# Substitutions in a nanobody designed against a phage tail assembly protein

The target was a phage tail assembly protein from Flavobacteriales, possibly a single domain of it.

Target sequence: MSYDLQALKAQHGNKLSELKFTTSEDQELTFVLKKPTRSVIEAIALLKSDSSKTSKASKIMLANCVVAGPMEELEDGEVYATVLEVVGKLFTKASFEVKKL

Starting nanobody, numbered sequentially along the chain: QVQLQESGGGLVQAGGSLRLSCAASGGTISDYTMAWFRQAPGKAREFAAGISSSGGSTDYEDSVKGRFTISRDNAKNTMYLQMNSLKPEDTAVYYCAAIYSSSLGVRPPESFLDYWGKGTQVTVSS

Here is the predicted structure of the unmutated complex.
Amino acid sequence: MSYDLQALKAQHGNKLSELKFTTSEDQELTFVLKKPTRSVIEAIALLKSDSSKTSKASKIMLANCVVAGPMEELEDGEVYATVLEVVGKLFTKASFEVKKL
Amino acid sequence: QVQLQESGGGLVQAGGSLRLSCAASGGTISDYTMAWFRQAPGKAREFAAGISSSGGSTDYEDSVKGRFTISRDNAKNTMYLQMNSLKPEDTAVYYCAAIYSSSLGVRPPESFLDYWGKGTQVTVSS
């Protein structure tokens, strides 16, 4: 899959990541990702307080973090889980230290 | 919770025009990617047109490109589909749909759309 990186940066900003992976059936897929914004995180947090809305929270995460790629392939469970896992690991890792003064 | 309601469907002669509306209530659509899907008799529901939350980007199924125009007026909380040069093959129930996203491409998979209208019938006679 090819994409116009300059067009994507103009639309979504410069902090984009490329995910490439191969499925268990030897299909190579490429997605372009961005970190969720604060407003997206807030929307997801409201949904996560209701266990019946976990699937909706995941869809909103992907809908706001996947900026390019074969969106139809996300109907496949392996592809969906892989992309969701990468978004969760790649963009939510923060390091911190708390020191009481 | 956003609720969507289509209007503007009906019977029209081939070559004619219709304008569909999708009015939203219970929430604003300004942060929502929106789309029109259609379901012809005996067929699966399929994408017809999509529009970004700002209205700055659109996409169309090839069979309607050049004849249909999707638009939105976020101040009126409404999305539109202008359908010109209608053909009998455009006969279908038309659904509006939405997902909370300002980043999603304008051809979202059907399964990603969380909110759906009840549909409006468009019938194009020859």

All structures and outcomes below were computed rather than measured, and real binding may differ.

## Round 1: p.Leu104Ala

With p.Leu104Ala in the binder's CDR3 loop, the variant came out level with the starting design in the prediction and was not kept. Leu104 had rested against target Ala63 and Met71, with a backbone hydrogen bond to Ala63, whereas alanine only grazed target Gln11 and His12. Binder Asp114 lost its salt bridge to target Lys59, while binder Ile99 and Ser111 gained contacts. The leucine appeared dispensable.

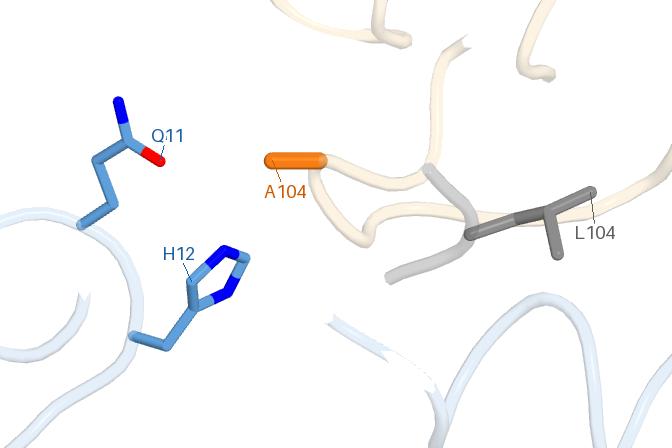
p.Leu104Ala near target Gln11 and His12, with the old binder overlaid on the new pose (old side chain gray, new orange, target residues blue). In every panel, a dashed line is a polar contact in that particular model; some don't hold up in repeat predictions, and the text doesn't count them.

## Round 2: p.Ile99Lys and p.Leu104Trp

The pair p.Ile99Lys and p.Leu104Trp came out behind the starting design in the prediction. Ile99 had lain at the edge of target Ala63, and Leu104 against it, but the variant could not be placed reliably. Either the added charge or the bulky ring may have disturbed the fit.

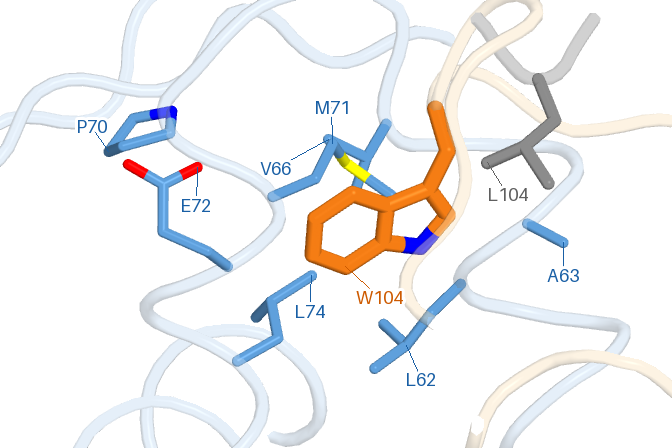
p.Leu104Trp overlaid on the earlier pose, near target Leu62, Ala63, Val66 and Met71.

## Round 3: p.Pro109Trp

On its own, p.Pro109Trp also fell behind in the prediction. Pro109 had sat against target Met71, and with tryptophan the binder's position became uncertain. Proline offers a compact nonpolar surface and restricts the backbone, so either property could have been missed.

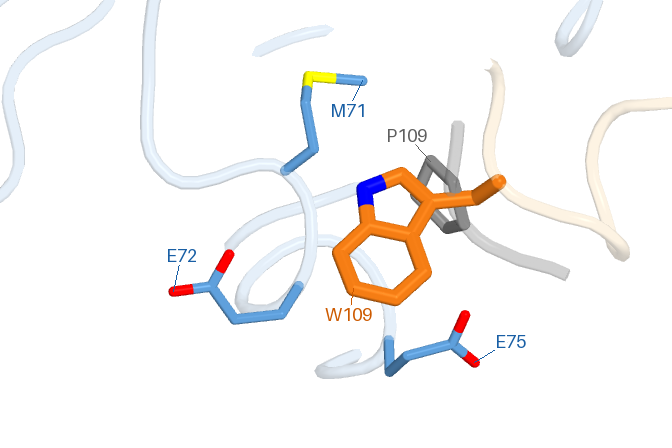
p.Pro109Trp with target Met71, Glu72 and Glu75.

## Round 4: p.Pro109Asp and p.Ser111Asn

Combining p.Pro109Asp with p.Ser111Asn left the variant behind the starting design in the prediction. No dependable pose emerged to show what replaced the contact of Pro109 with target Met71, or the hydrogen bonds of Ser111 to target Lys59 and Glu75. Aspartate may have been repelled by the target's nearby glutamates, although its effect was not isolated.

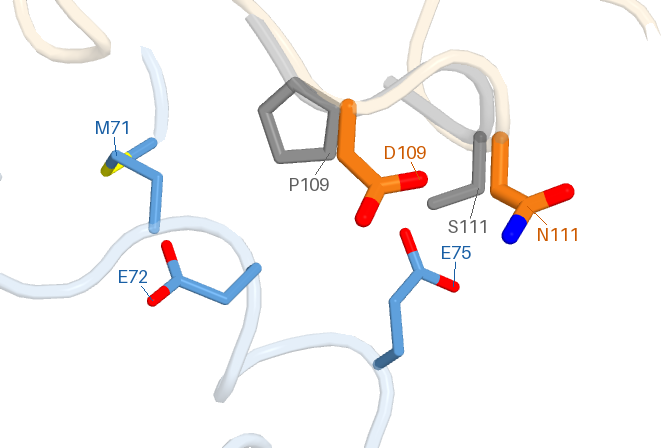
p.Pro109Asp and p.Ser111Asn overlaid on the earlier pose, near target Met71, Glu72 and Glu75.

## Round 5: p.Gly105Asn

The substitution p.Gly105Asn came out ahead in the prediction and gave the best design so far. Glycine had made no lasting contact, whereas asparagine lightly met target Val66, Val67, Ala68 and Met71. The gain came despite loss of the salt bridge between binder Asp114 and target Lys59. Replacing flexible glycine may have steadied CDR3 beside this target loop.

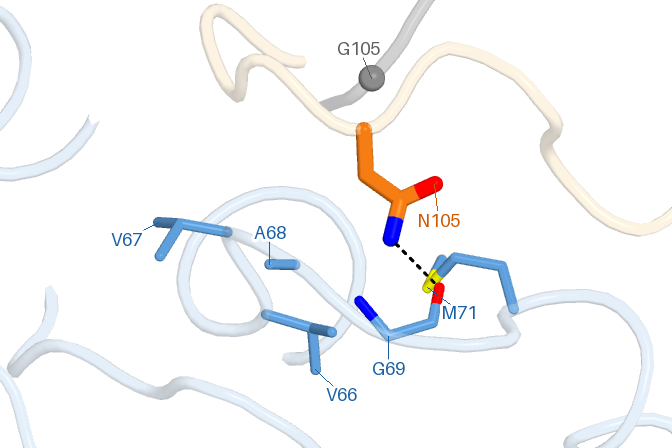
p.Gly105Asn beside target Val66, Val67, Ala68, Gly69 and Met71.

## Round 6: p.Ser103Thr and p.Ser111His

Together, p.Ser103Thr and p.Ser111His came out behind the best design so far in the prediction. Ser103 had only skirted the target, while threonine reached target Lys34 and hydrogen-bonded to the Asn64 backbone. His111 kept hydrogen bonds to target Lys59 and Glu75, though not the one from its own backbone to Glu75. The salt bridge of binder Asp114 returned. These mostly favorable-looking changes did not explain the decline.

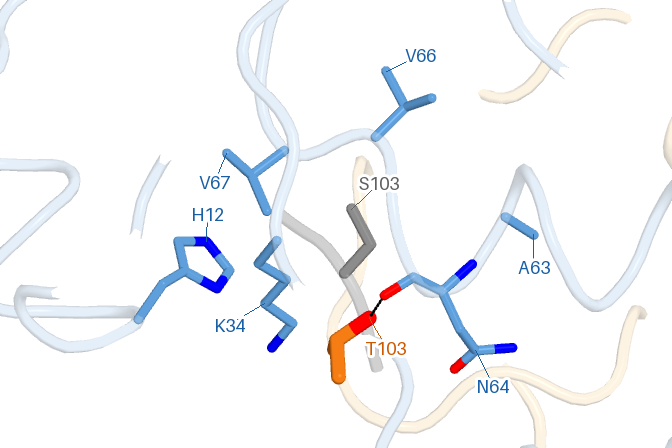
p.Ser103Thr among target His12, Lys34, Ala63, Asn64, Val66 and Val67.

## Round 7: p.Ser101Pro and p.Leu104Phe

A variant carrying p.Ser101Pro and p.Leu104Phe finished behind in the prediction. Pro101 leaned on target Ile60, giving up serine's hydrogen bond to the Ala63 backbone. Leu104 had by now settled against target Gln11 and His12; phenylalanine met His12 and Val67 and made a backbone hydrogen bond to Asn64. Binder Tyr100 lost its hold on target Ala43 and Asn64. Proline cannot donate hydrogen bonds and may have distorted this stretch, but either substitution could have been responsible.

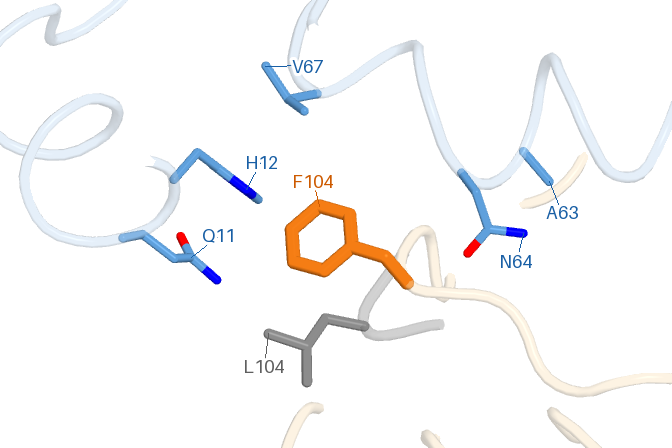
p.Leu104Phe near target Gln11, His12, Asn64 and Val67, with the old binder overlaid on the new pose.

## Round 8: p.Ser102Thr and p.Pro108Ile

With p.Ser102Thr and p.Pro108Ile, the variant came out far ahead in the prediction, and both were carried forward. Thr102 retained serine's backbone hydrogen bond to target Asn64. Ile108 brushed target Ala63 and Met71, where proline had made no consistent contact. Binder Ser103 settled against target Asn64, while binder Ile99 and Ser101 eased away from Ala63. Such modest changes hardly explained the large gain. Both new residues are β-branched and may have favored a better loop shape.

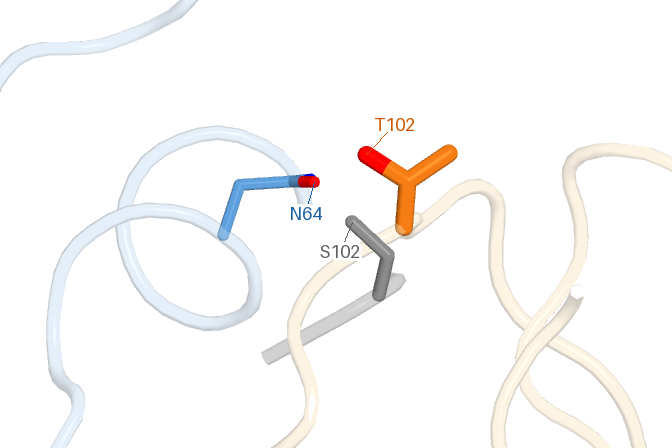
p.Ser102Thr beside target Asn64.

## Round 9: p.Ile99Thr and p.Leu104Phe

The prediction put p.Ile99Thr with p.Leu104Phe behind the best design so far. Ile99 had nestled against target Lys59 and Ile60, but the smaller, more polar threonine scarcely reached Ile60. Phe104 met target Gln11 and His12, as leucine had. Lost nonpolar contact at position 99 was a plausible cause, although Phe104 had also been part of the decline in round 7.

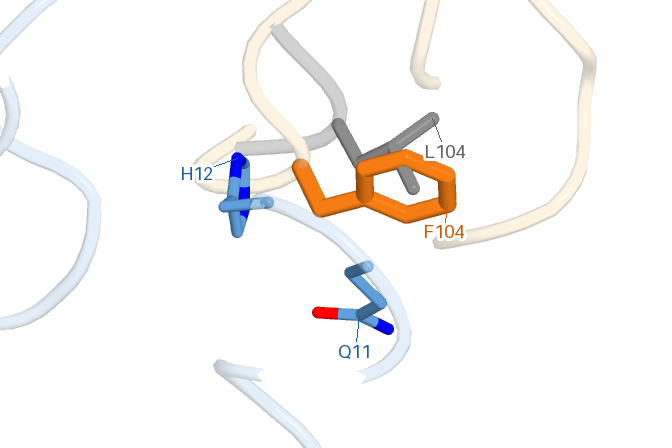
p.Leu104Phe beside target Gln11 and His12.

## Round 10: p.Ile99Lys and p.Phe112Leu

Introducing p.Ile99Lys and p.Phe112Leu sent the variant far behind in the prediction. Its pose was too uncertain for contacts to be assigned. Phe112 had lain among target Lys59, Leu62, Leu74 and Tyr80, a largely nonpolar patch that leucine might fill less well. Lys99, as in round 2, would also have brought positive charge near target Lys59.

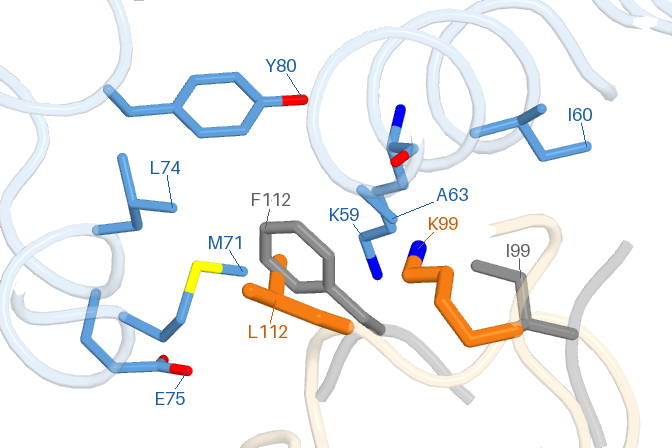
p.Ile99Lys and p.Phe112Leu with target Lys59, Ile60, Leu74 and Tyr80 among the surrounding residues.

## Round 11: p.Leu104Gln and p.Glu110Lys

The pair p.Leu104Gln and p.Glu110Lys came out about even with the best design so far in the prediction and was not retained. Gln104 gave up leucine's contacts with target Gln11 and His12. Glu110 had been marginally in touch with target Glu75, and lysine hydrogen-bonded to it through the binder backbone. The charge reversal produced no salt bridge, which may be why it brought no evident benefit.

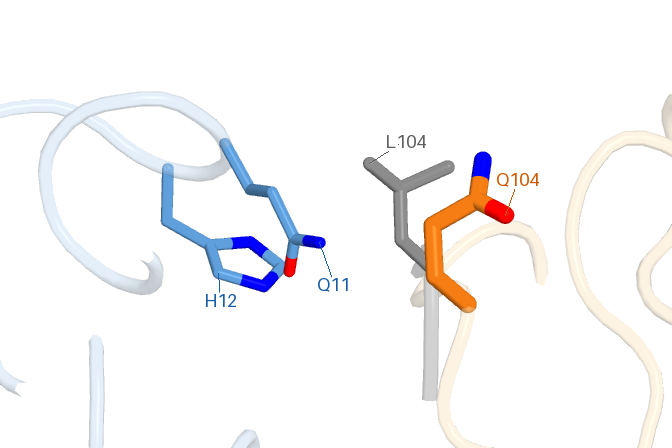
p.Leu104Gln near target Gln11 and His12.

## Round 12: p.Leu104Ala and p.Val106Pro

When p.Leu104Ala was combined with p.Val106Pro, the variant came out ahead in the prediction and became the best design so far. Ala104 touched target Gln11 and His12 more faintly than leucine, and neither valine nor proline at 106 engaged the target. However, binder Arg107 now lay against target Met71 and formed a salt bridge with Glu72, and binder Ile108 closed onto target Ala63. Proline may have organized these neighbors, since Ala104 alone had been neutral, albeit in a different background.

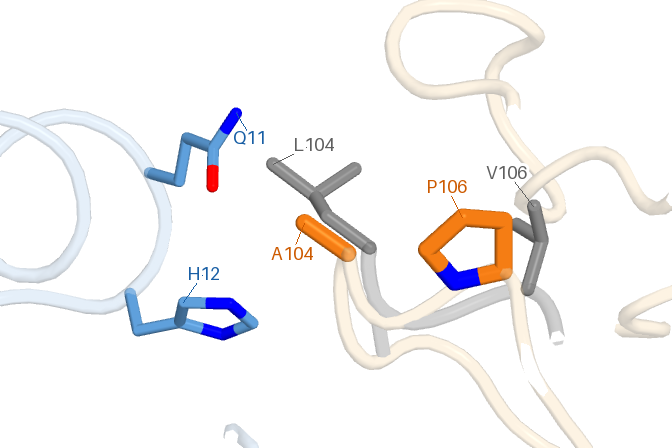
p.Leu104Ala and p.Val106Pro with target Gln11 and His12.

## Round 13: p.Asn105Phe and p.Arg107Trp

The aromatic pair p.Asn105Phe and p.Arg107Trp came out far behind in the prediction. Asn105 had by this stage formed a hydrogen bond to the target Val66 backbone; phenylalanine lost it while contacting Val67 and Met71. Trp107 covered target Met71 and Glu72 but could not supply arginine's salt bridge. Binder residues 109 to 111 also lost contacts with target Leu74 and Glu75. Added bulk seemed a poor exchange for specific polar interactions.

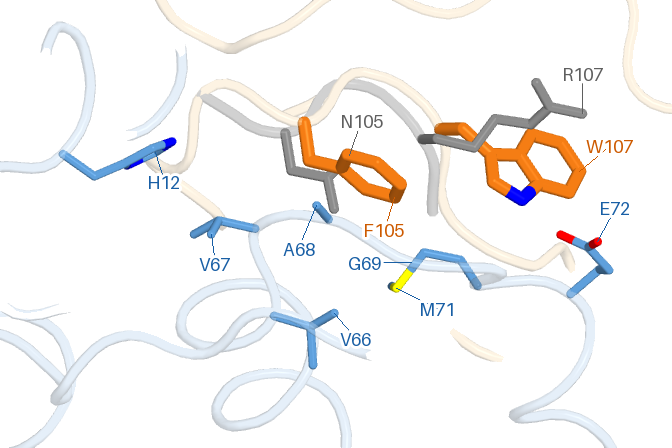
p.Asn105Phe and p.Arg107Trp near target Val66, Val67, Met71 and Glu72.

## Round 14: p.Thr102Asn

The single substitution p.Thr102Asn dropped the variant far behind in the prediction. The backbone hydrogen bond to target Asn64 survived, but the salt bridge between binder Arg107 and target Glu72 disappeared. Local contacts did not account for so large an effect. A short hydroxyl side chain, whether threonine or the earlier serine, may have supported the loop's shape better.

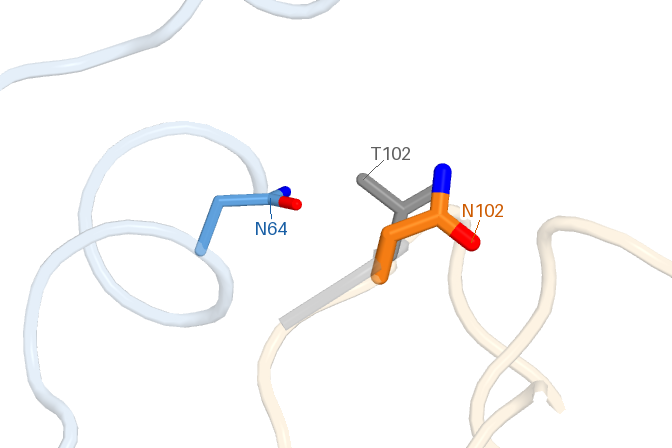
p.Thr102Asn beside target Asn64.

## Round 15: p.Asn105Ile and p.Arg107Ile

With p.Asn105Ile and p.Arg107Ile, the design came out behind in the prediction. Ile105 spread across target Val66, Val67, Ala68 and Met71 without asparagine's hydrogen bond. Ile107 hardly reached target Met71, and the salt bridge to Glu72 was gone. Binder Tyr100, Ser101 and Ile108 also lost contacts. As in round 13, at least one of the two polar residues appeared to matter.

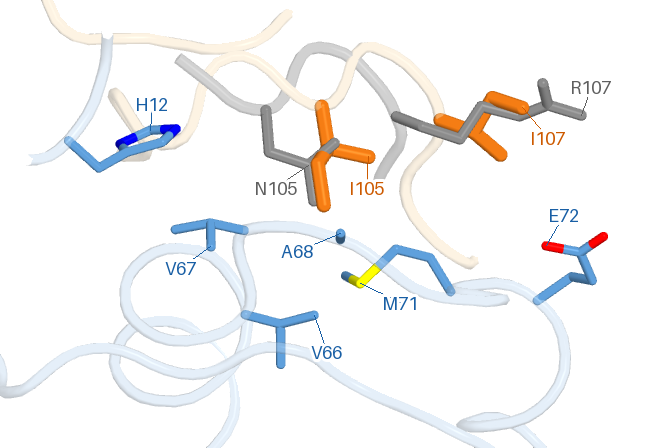
p.Asn105Ile and p.Arg107Ile near target Val66, Val67, Ala68, Met71 and Glu72.

## Round 16: p.Tyr100Lys

The p.Tyr100Lys variant trailed the best design so far by a wide margin in the prediction. Tyrosine had covered target Val40, Ala43 and Ile60, whereas lysine kept only the backbone hydrogen bond to Asn64. Binder Ile99 and Asn105 lost contacts too. A flexible, charged side chain was probably a poor replacement for a ring on this hydrophobic helical surface.

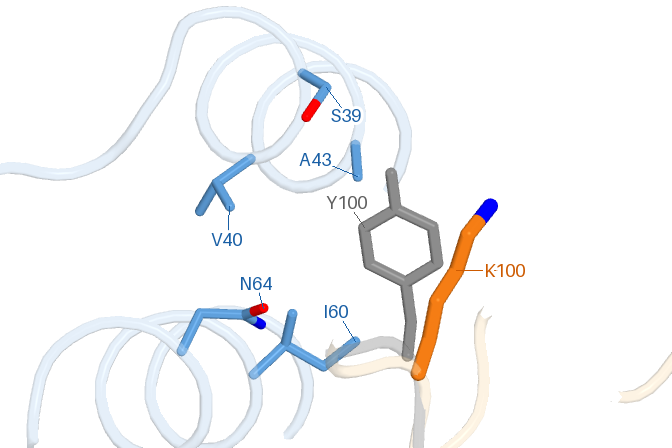
p.Tyr100Lys with target Ser39, Val40, Ala43, Ile60 and Asn64.

## Round 17: p.Ser103Tyr and p.Ala104His

The combination of p.Ser103Tyr and p.Ala104His came out far behind in the prediction. Tyr103 reached target His12, Thr37, Asn64 and Val67 but forfeited serine's hydrogen bond to the Ala63 backbone. His104 grazed target Ala63 instead of Gln11 and His12. Binder Asn105 lost target Val66 and Val67, and binder Arg107 left target Met71, suggesting that the larger residues had displaced the loop.

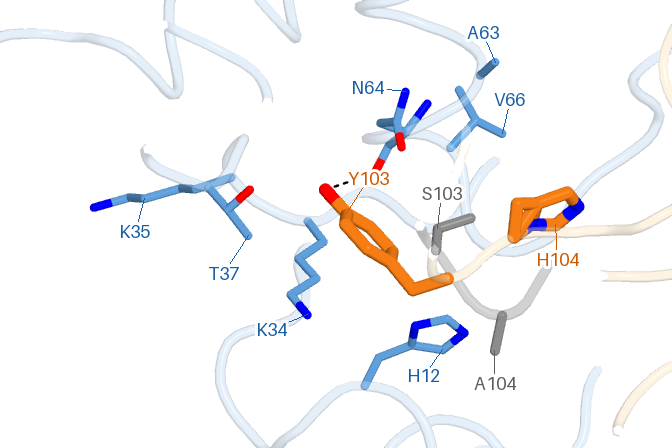
p.Ser103Tyr and p.Ala104His near target His12, Thr37, Ala63 and Asn64.

## Round 18: p.Pro109Arg and p.Phe112Gly

Pairing p.Pro109Arg with p.Phe112Gly put the variant far behind in the prediction, with no trustworthy placement on the target. Pro109 had fitted against target Met71, Leu74 and Glu75, next to Phe112 on the Leu62, Leu74 and Tyr80 patch. Removing the ring and adding a long charged chain probably dismantled this nonpolar contact, though the two effects could not be separated.

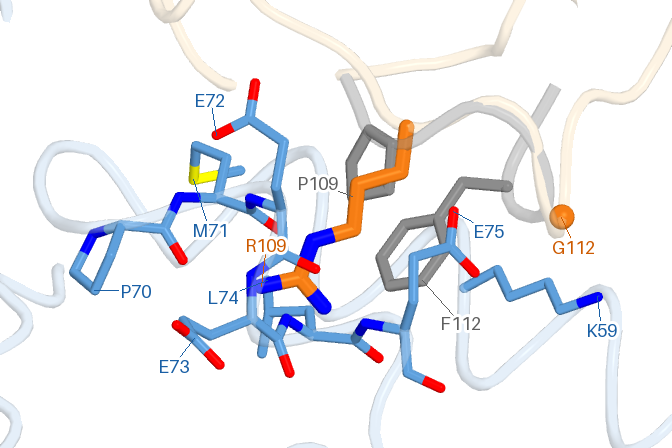
p.Pro109Arg and p.Phe112Gly overlaid on the earlier pose, near target Lys59, Met71, Leu74 and Glu75.

## Round 19: p.Ser101Phe

Alone, p.Ser101Phe came out far behind the best design so far in the prediction. Serine had hydrogen-bonded to target Asn64 and the Ala63 backbone, whereas phenylalanine lay against Ser39 and Val40. Binder Tyr100 and Asn105 also lost their hydrogen bonds to target Asn64 and Val66, respectively. The site seemed to need a small hydrogen-bond donor, consistent with the proline variant of round 7.

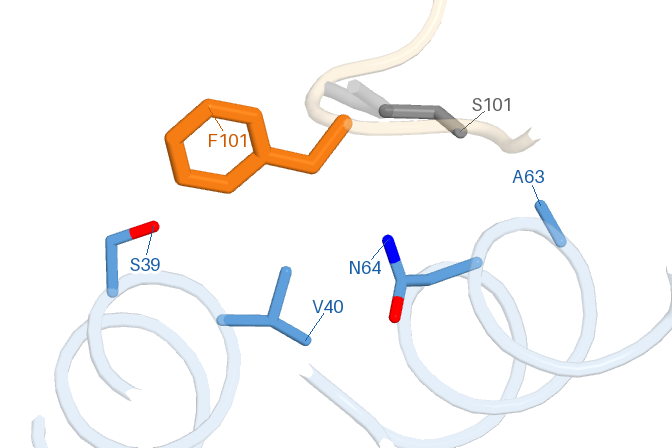
p.Ser101Phe with target Ser39, Val40, Ala63 and Asn64.

## The final design and the target's preferences

The best design overall was that of round 12, which came out far ahead of the start in the prediction and had a confidently modelled interface. It carried p.Ser102Thr, p.Leu104Ala, p.Gly105Asn, p.Val106Pro and p.Pro108Ile.

Final sequence: QVQLQESGGGLVQAGGSLRLSCAASGGTISDYTMAWFRQAPGKAREFAAGISSSGGSTDYEDSVKGRFTISRDNAKNTMYLQMNSLKPEDTAVYYCAAIYSTSANPRIPESFLDYWGKGTQVTVSS

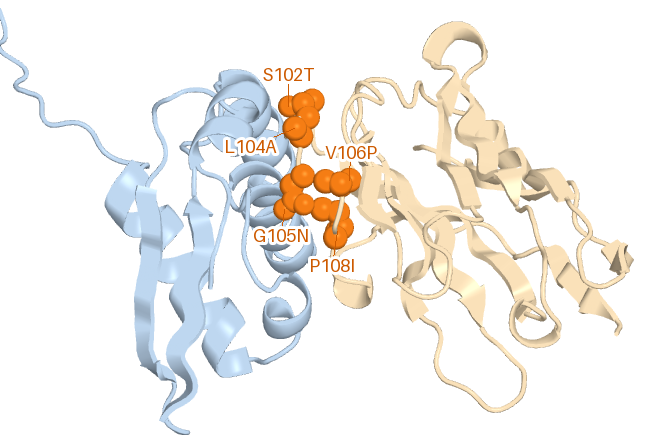
The final complex, with the target pale blue, the binder pale orange and side chains that differ from the start as orange spheres.

CDR3 carried the interface, and the predictions favored nonpolar anchors at both ends of the contacting stretch. At one end, binder Ile99 lay against target Lys59 and Ile60, and Tyr100 covered target Val40, Ala43 and Ile60. At the other, binder Pro109 and Phe112 met the patch formed by target Leu62, Met71, Leu74 and Tyr80.

Between the anchors, the predictions favored small polar residues: binder Ser101, Thr102 and Ser103 along target Ala63 and Asn64, and Asn105 at the Val66 backbone. Binder Arg107 paired with target Glu72, and Ser111 hydrogen-bonded to target Glu75. Position 104 needed no large side chain, while Pro106 and Ile108, each introduced with a partner, may have helped shape the loop.

The predictions disfavored charge at the nonpolar anchors, shrinking Phe112, rings at positions 101 and 103, asparagine at 102, and hydrophobic replacement of Asn105 and Arg107 together, although much of this evidence came from paired substitutions. Larger side chains repeatedly found new contacts yet came out behind, so the predictions favored preserving the hydrogen bonds along the loop over adding bulk.